Mutating a nanobody against a Lachnospiraceae MerR family regulator

An isoleucine on a short strand was the most distinctive residue of the site studied here, with much of the nanobody's CDR3 loop gathered around it. The target was a MerR family transcriptional regulator from Lachnospiraceae, possibly a single domain of the protein. No experimental measurements were used, and all structures and binding effects were computational predictions.

Target sequence: MNRKNYLYSSGEFAKLTGVNKRTLHYYNEIGLFRPEIIGENGYHYYTCFQFTELELILTLRKIGLSIDEIKDYSSRPSDESFTEMMTKNKHPPA

Starting nanobody: QVQLQQSGGGLVQAGGSLRLSCAASGRNFRGRAFGWFRQAPGKEREFVGGITRRYGVTTYADSVRGRFTISRDDAKATVYLQMNSLKPEDTAVYYCATNTTGSLSFSPSYYDIWGQGTQVTVSS

This is the structural model for those sequences.
């Protein structure tokens, strides 16, 4: 496994992001935020690219988006704006 | 309803190169991780390498590291396996695979969508 990309165990990732491991486990179970890599030992690993992704998810939850709305936003082509997503999901823009 | 169509493969001399292609139909190619697996006669399917969703972080089995390269082309919705310095031990049916979860896994059990398989035969 290429360590230059800084793979993080669930415990390491939880510690660095300030969420608990139970929250990471829950997000994985419901498909909101999943580890990038499942290793040979079955352990879950996150990459350095996922810090920003988790921060965005936590922010969207804080402003009131449902889990399904966040999943829908995350699956969109990169050119669709946040405002368009909020409008389609009947959330007024701030 | 994602389908994986493989192409490439064939017979090559030891030391040679081949590129396998795995074209994905359906939506959300960028959100999918892809694994490459191979199966020699009488053996279980084994992980060759894979590529993560979106940013394309690659990982490889030790037996192929430094010889094989995986890449993705989002515009063509295609994943490639470039195989260099091929050895007779690389002879196998090669499969690409993906899943609905988006995680890259070393285990075949994490994948529910498989390509049809491509024979690679390396002569000595």
């Amino acid at each position: 496994m290429n360590r230059k990309n800084y793979l993080y165990s669930s415990g390491e990732f939880a510690k660095l992001t300030g969420v608990n491991k139970r929250t990471l486990h829950y997000y994985n179970e419901i498909g909101l935020f999943r580890p990038e890599i499942i290793g040979e030992n079955g352990y879950h690993y996150y990459t350095c690219f996922q810090f920003t992704e988790l921060e965005l998810i936590l922010t969207l939850r804080k402003i009131g988006l449902s889990i399904d709305e966040i999943k829908d936003y995350s699956s969109r082509p990169s050119d669709e704006s946040f405002t368009e997503m909020m409008t389609k999901n009947k959330h007024p823009p701030a | 309803q994602v389908q994986l169509q493989q192409s490439g493969g064939g017979l090559v001399q030891a030391g040679g190169s081949l590129r396998l292609s795995c074209a994905a139909s359906g939506r959300n190619f960028r959100g999918r991780a892809f694994g490459w697996f191979r199966q020699a006669p009488g053996k279980e399917r084994e992980f060759v390498g894979g590529i993560t969703r979106r940013y394309g972080v690659t990982t490889y089995a030790d037996s192929v590291r430094g010889r094989f390269t995986i890449s993705r082309d989002d515009a063509k919705a295609t994943v490639y396996l470039q195989m260099n310095s091929l050895k007779p031990e690389d002879t196998a049916v090669y499969y690409c695979a993906t899943n609905t979860t988006g995680s890259l896994s070393f285990s075949p059990s994490y994948y529910d969508i498989w390509g049809q398989g491509t024979q690679v035969t390396v002569s000595s």

Residues were numbered sequentially along each chain, without an antibody numbering scheme. The isoleucine was target I38, on the strand running from E36 to G39. The binder's CDR3 paired with this strand through backbone hydrogen bonds, while its CDR2 met target E36 and I37 and the helical residues F49 and E53. Each mutant was built on and compared with the best design so far, called the working design. All mutations were in the binder.

The first mutant was F106T in CDR3. The phenylalanine lay against target M1, G39 and E40, and its backbone bonded to that of I38. Put simply, the mutant was predicted to stick just as before, and it was not kept. Threonine retained the backbone bond but gave up the packing, suggesting that the ring was dispensable here.

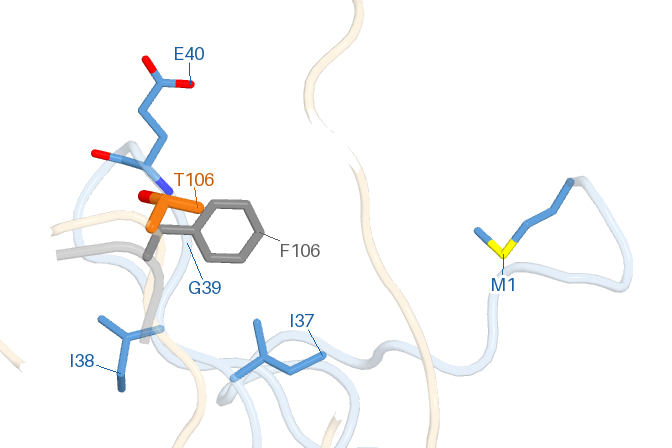
F106T near target M1 and I37 to E40, with the old side chain in gray, the new one in orange and target residues in blue. In every panel, a dashed line is a polar contact in that particular model; the discussion ignores those that don't recur across predictions.

Y55F+V57T altered two CDR2 residues that rested on target F49. With both in place, predicted binding was weaker than for the working design. F55 still met F49, but T57 only grazed it. Either the missing tyrosine hydroxyl or the more polar residue at 57 could have been responsible.

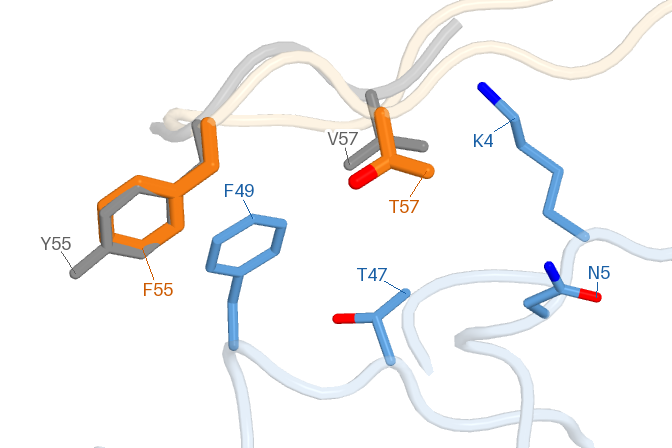
Y55F+V57T beside target K4, N5, T47 and F49.

N28D changed a CDR1 asparagine that brushed target S75. The computed verdict was a probably neutral change, and it was set aside. The aspartate made no lasting contact, consistent with a position on the fringe of the site.

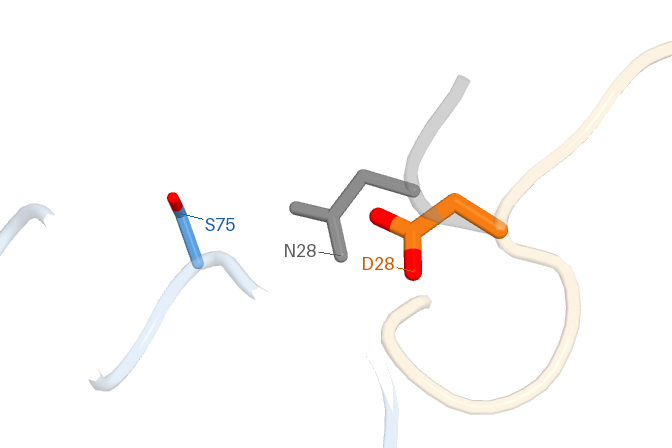
N28D near target S75.

Y55W enlarged the ring that leaned on target F49. Introduced into the working design, it produced a loss in predicted binding. Tryptophan still reached F49, so the contacts did not explain the loss, though the larger ring may have fitted less comfortably.

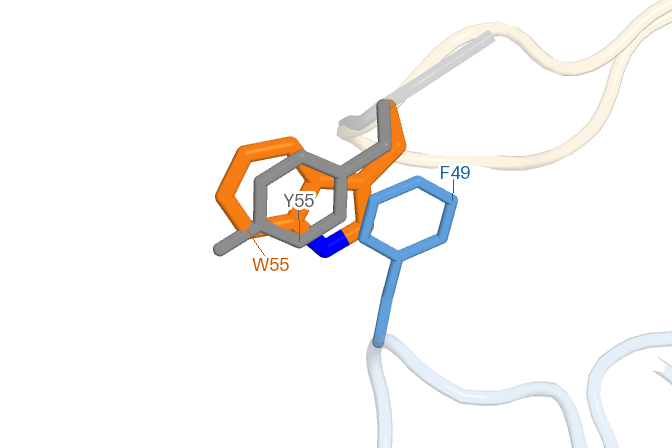
Y55W beside target F49.

S105A removed the hydroxyl from a CDR3 serine lying against target I38. When binding was modelled, the result was a gain, and this mutant became the working design. Alanine touched I38 only lightly, so added packing was an unlikely cause. A methyl group may have suited the hydrophobic neighbour better, or favored the bound shape of the loop.

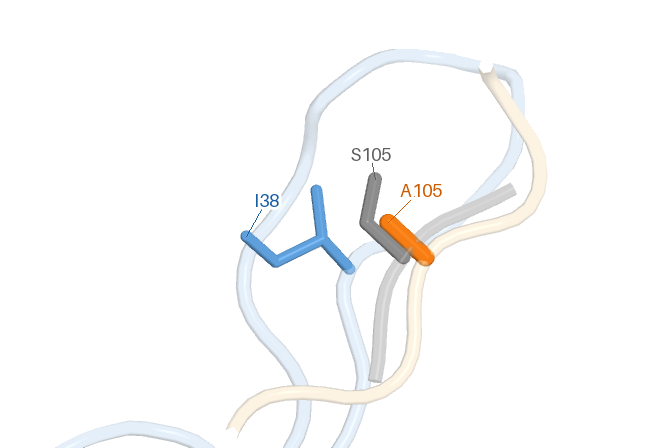
S105A beside target I38.

S103G+L104F changed the middle of CDR3. S103 hydrogen-bonded to the backbone of target P35 and lay against I38, while the backbone of L104 paired with E36 and I38. Put simply, the mutant was predicted to stick far less tightly. It could not be placed reliably on the target. Glycine removed a hydrogen-bonding side chain and added flexibility, and phenylalanine added bulk; either might have disrupted the strand pairing.

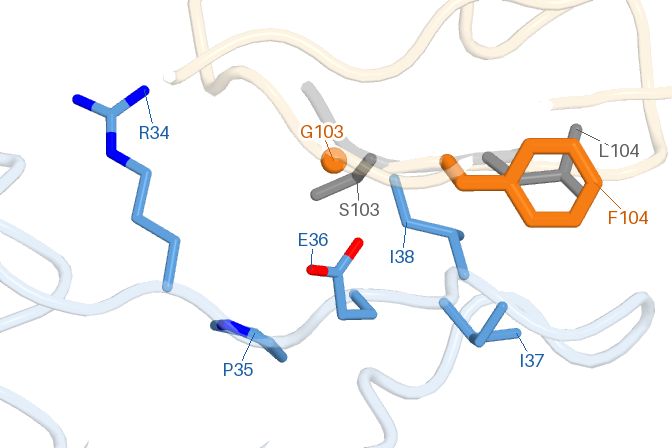
S103G+L104F along target R34 to I38.

R30H+T52D replaced a CDR1 arginine that skimmed target P77 and a CDR2 threonine seated against E36 and I37. With these in place, predicted binding was far weaker, and again no dependable bound arrangement emerged. An aspartate beside E36 was a plausible cause, but this mutant could not separate the two mutations.

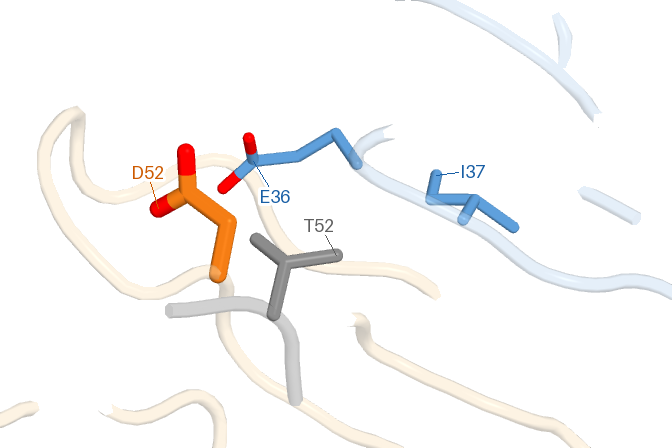
T52D beside target E36 and I37.

R30N changed only the arginine that skimmed target P77. The calculation marked it as probably neutral, and it was not adopted. Asparagine had no persistent contact with the target, implying that the arginine had contributed little.

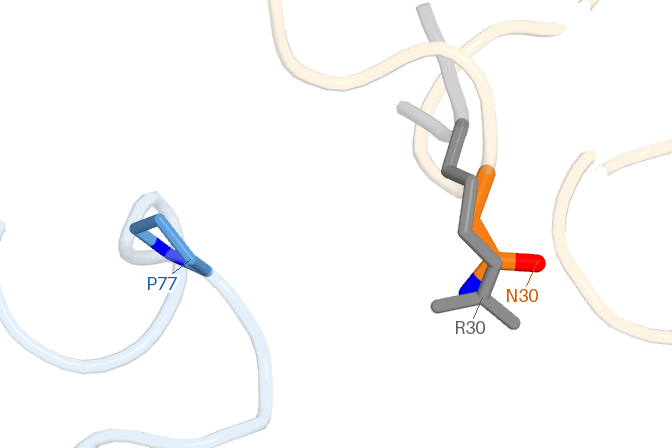
R30N near target P77.

R30D reversed the charge at the same position near target P77. Introduced into the working design, it produced no net change in predicted binding, and R30 was retained. The aspartate stayed out of regular contact, and although the binder shifted on the target, charge here seemed to matter little.

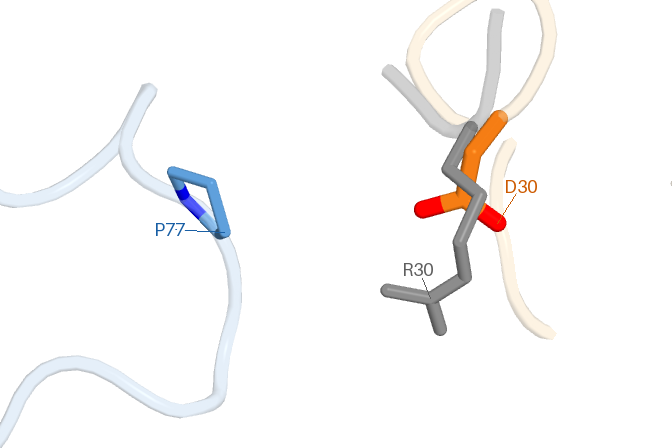
R30D near target P77.

Y55Q exchanged the ring resting on target F49 for an amide. Modelled binding was on a par with the working design, which therefore stayed unchanged. Glutamine also lay against F49, showing that this contact did not require an aromatic residue.

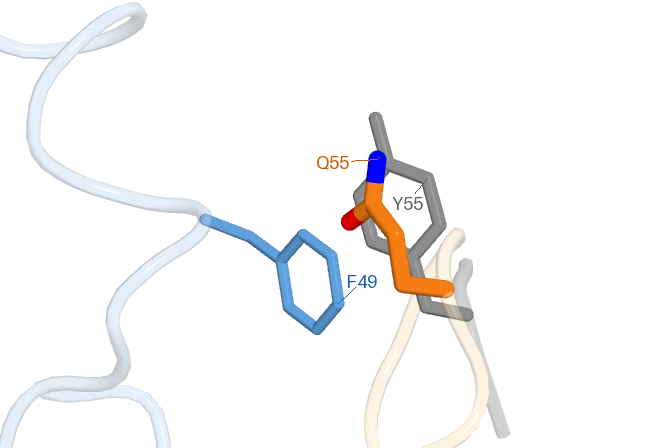
Y55Q beside target F49.

T101M+F106Y altered two CDR3 residues, which in the current model touched target R34 and E40, respectively. Put simply, the pair was predicted to make the binder stick more tightly, and both were carried forward. M101 lay against R34 and I38 and formed a backbone hydrogen bond to R34. Y106 covered G39 and E40, with its backbone bonded to I38. Fuller coverage of the strand may have explained the gain, but neither mutation could be credited alone.

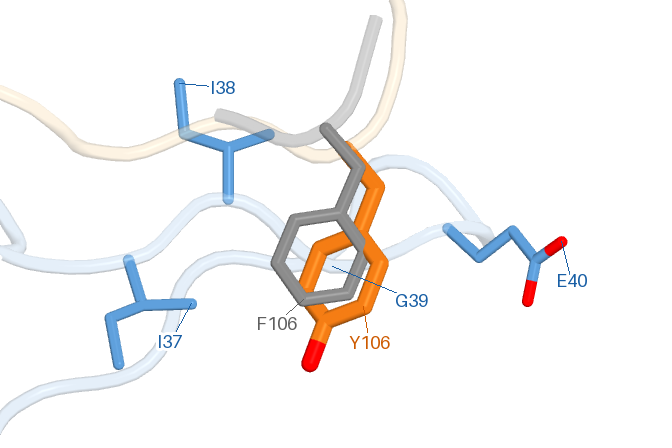
F106Y beside target I37 to E40.

Y55L put a branched aliphatic residue in place of the tyrosine on target F49. With it in place, predicted binding was weaker. Leucine kept the F49 contact, while binder V57 lost a contact it had by then formed with target N5. Given the tolerance of glutamine, hydrophobicity alone seemed not to be what position 55 needed.

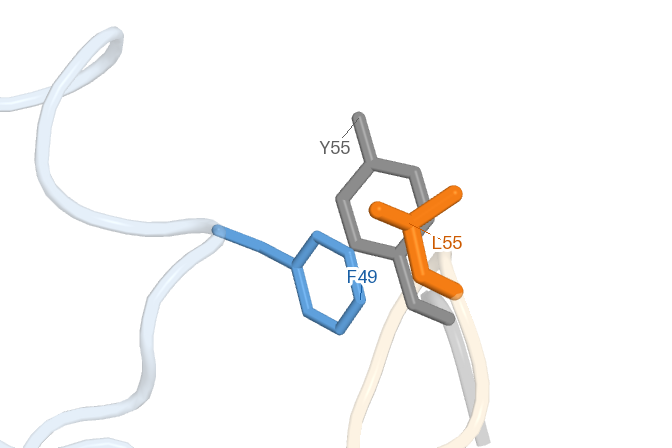
Y55L beside target F49.

M101E replaced the methionine that lay on target R34 and I38. The computed verdict was a probably worse binder. Glutamate kept the backbone bond and formed a salt bridge with R34, but the packing on both residues disappeared. The ion pair apparently did not repay the lost nonpolar contact and the cost of drawing a charge out of water.

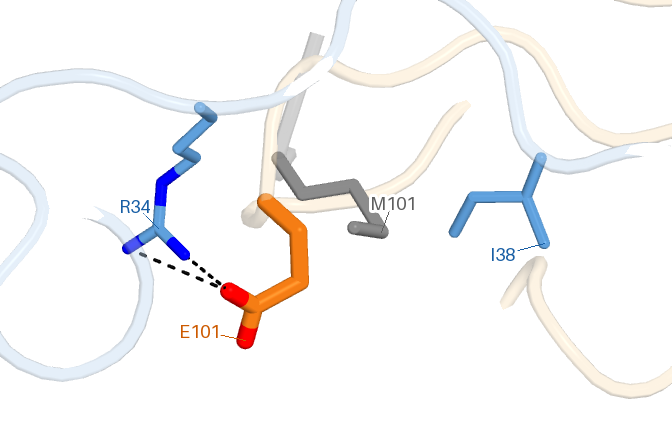
M101E beside target R34 and I38.

Y55R placed a positive charge where tyrosine met target F49. Introduced into the working design, it produced a loss in predicted binding. The arginine still contacted F49, but binder R53 traded its salt bridges with target E36 and E53 for a hydrogen bond to the R34 backbone, and M101 no longer rested on R34. The added charge may have displaced the nearby R53.

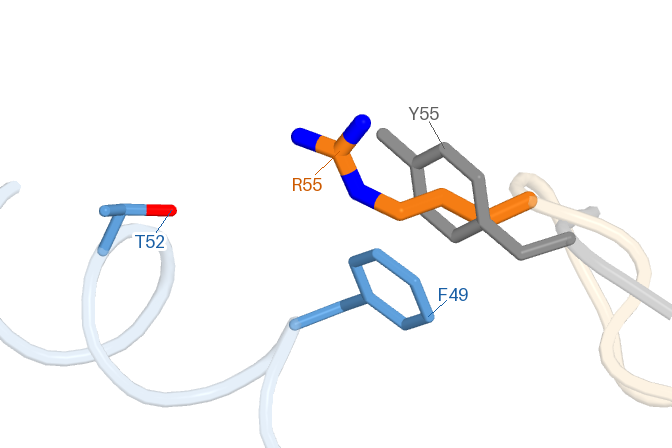
Y55R near target F49 and target T52.

T52D was then made alone, replacing the threonine seated against target E36 and I37. When binding was modelled, the result was a large loss. The aspartate pressed on E36 and no longer on I37, and the contact between binder V57 and target N5 was lost. Repulsion between the carboxylates was the likely reason, and this mutation could by itself have accounted for the result with R30H+T52D.

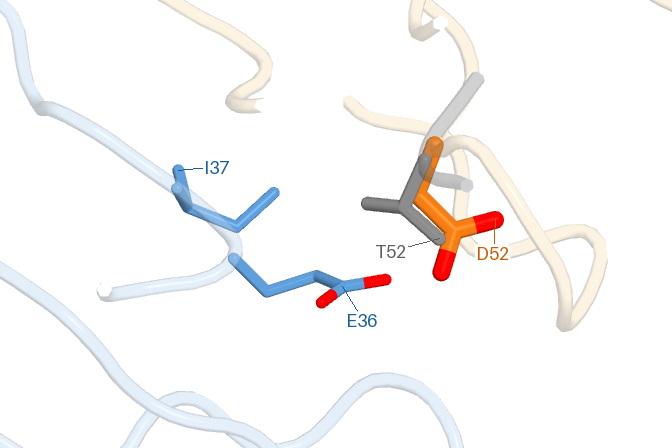
T52D beside target E36 and I37.

Y55K+Y110F replaced the tyrosines resting on target F49 and I38, respectively. Put simply, the mutant was predicted to stick less tightly. Both new residues kept those partners, although binder V57 again left target N5. A poorly tolerated lysine would have agreed with Y55R, but the hydroxyl lost at 110 could not be excluded.

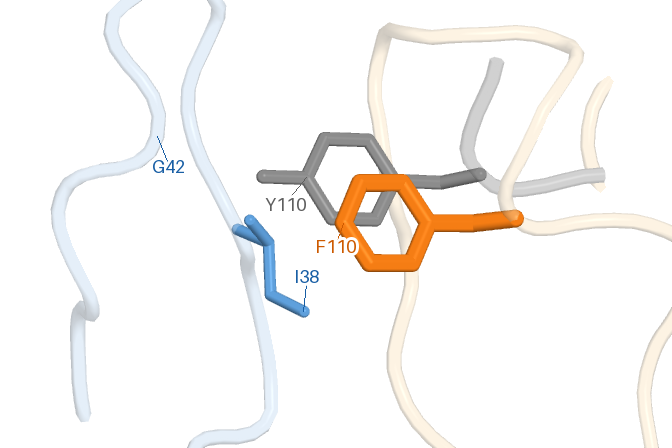
Y110F near target I38 and G42.

A33P changed a CDR1 alanine that had no regular contact with the target. With proline in place, predicted binding was stronger, and the mutant became the working design. P33 made no lasting contact either, so any benefit was presumably indirect, perhaps through a stiffer backbone. Binder V57 lost target N5 here too, which argued against that contact explaining the earlier losses.

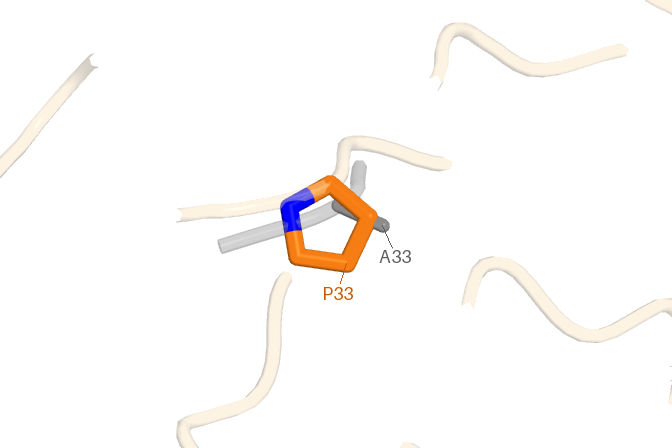
A33P, with no target residue close enough to be drawn.

R53I removed the CDR2 arginine that lay along target E36 and formed salt bridges with E36 and E53. The calculation marked it as probably a worse binder. Isoleucine only brushed E36, and a new hydrogen bond from binder T52 to E36 apparently did not make up for the missing charge.

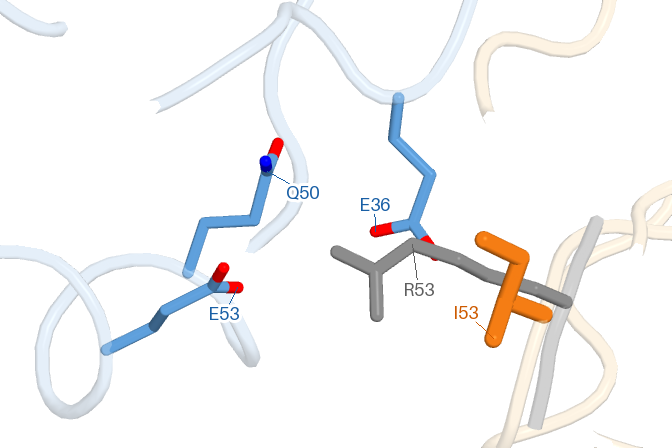
R53I near target E36, Q50 and E53.

R53S substituted a small polar residue for the same arginine bridging target E36 and E53. Introduced into the working design, it produced a loss in predicted binding. Serine had no sustained contact, and binder M101 came off target R34. Binder T52 hydrogen-bonded to E36, Y55 leaned on E36, and R54 formed a salt bridge with target E53. That these adjustments fell short suggested that position 53 was the better place for the positive charge.

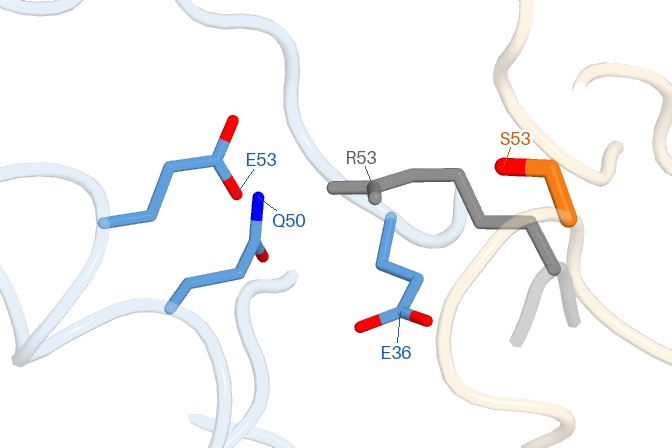
R53S near target E36, Q50 and E53.

The best design overall carried A33P+T101M+S105A+F106Y. It was predicted to bind far better than the starting nanobody, and its interface was modelled with confidence.

Final nanobody: QVQLQQSGGGLVQAGGSLRLSCAASGRNFRGRPFGWFRQAPGKEREFVGGITRRYGVTTYADSVRGRFTISRDDAKATVYLQMNSLKPEDTAVYYCATNTMGSLAYSPSYYDIWGQGTQVTVSS

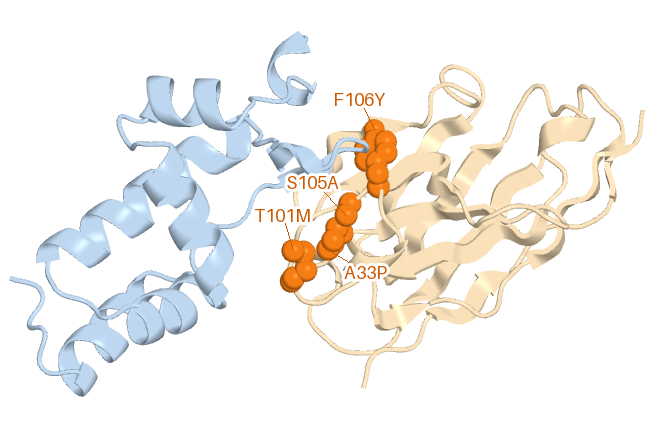
The final complex, with the target in pale blue, the binder in pale orange and side chains that differ from the start as orange spheres.

Taken together, the predictions favored a CDR3 that paired with the target strand through the backbones of L104 and Y106, with S103 bonded to target P35 and Y110 resting on I38. Around this pairing they favored alanine at 105 and methionine at 101 together with tyrosine at 106. In CDR2, they favored arginine at 53 for target E36 and E53, and a small uncharged threonine at 52 against E36 and I37. Target F49 was best served by V57 with tyrosine or glutamine at 55, perhaps because both offered a neutral polar tip without excess bulk. Proline at 33 helped without direct contact, while positions 28 and 30 appeared permissive.

The predictions argued most strongly against an acidic residue at 52 and against S103G+L104F. They also disfavored removing R53, exchanging the packing of M101 for a salt bridge, and placing tryptophan, leucine or a positive charge at 55.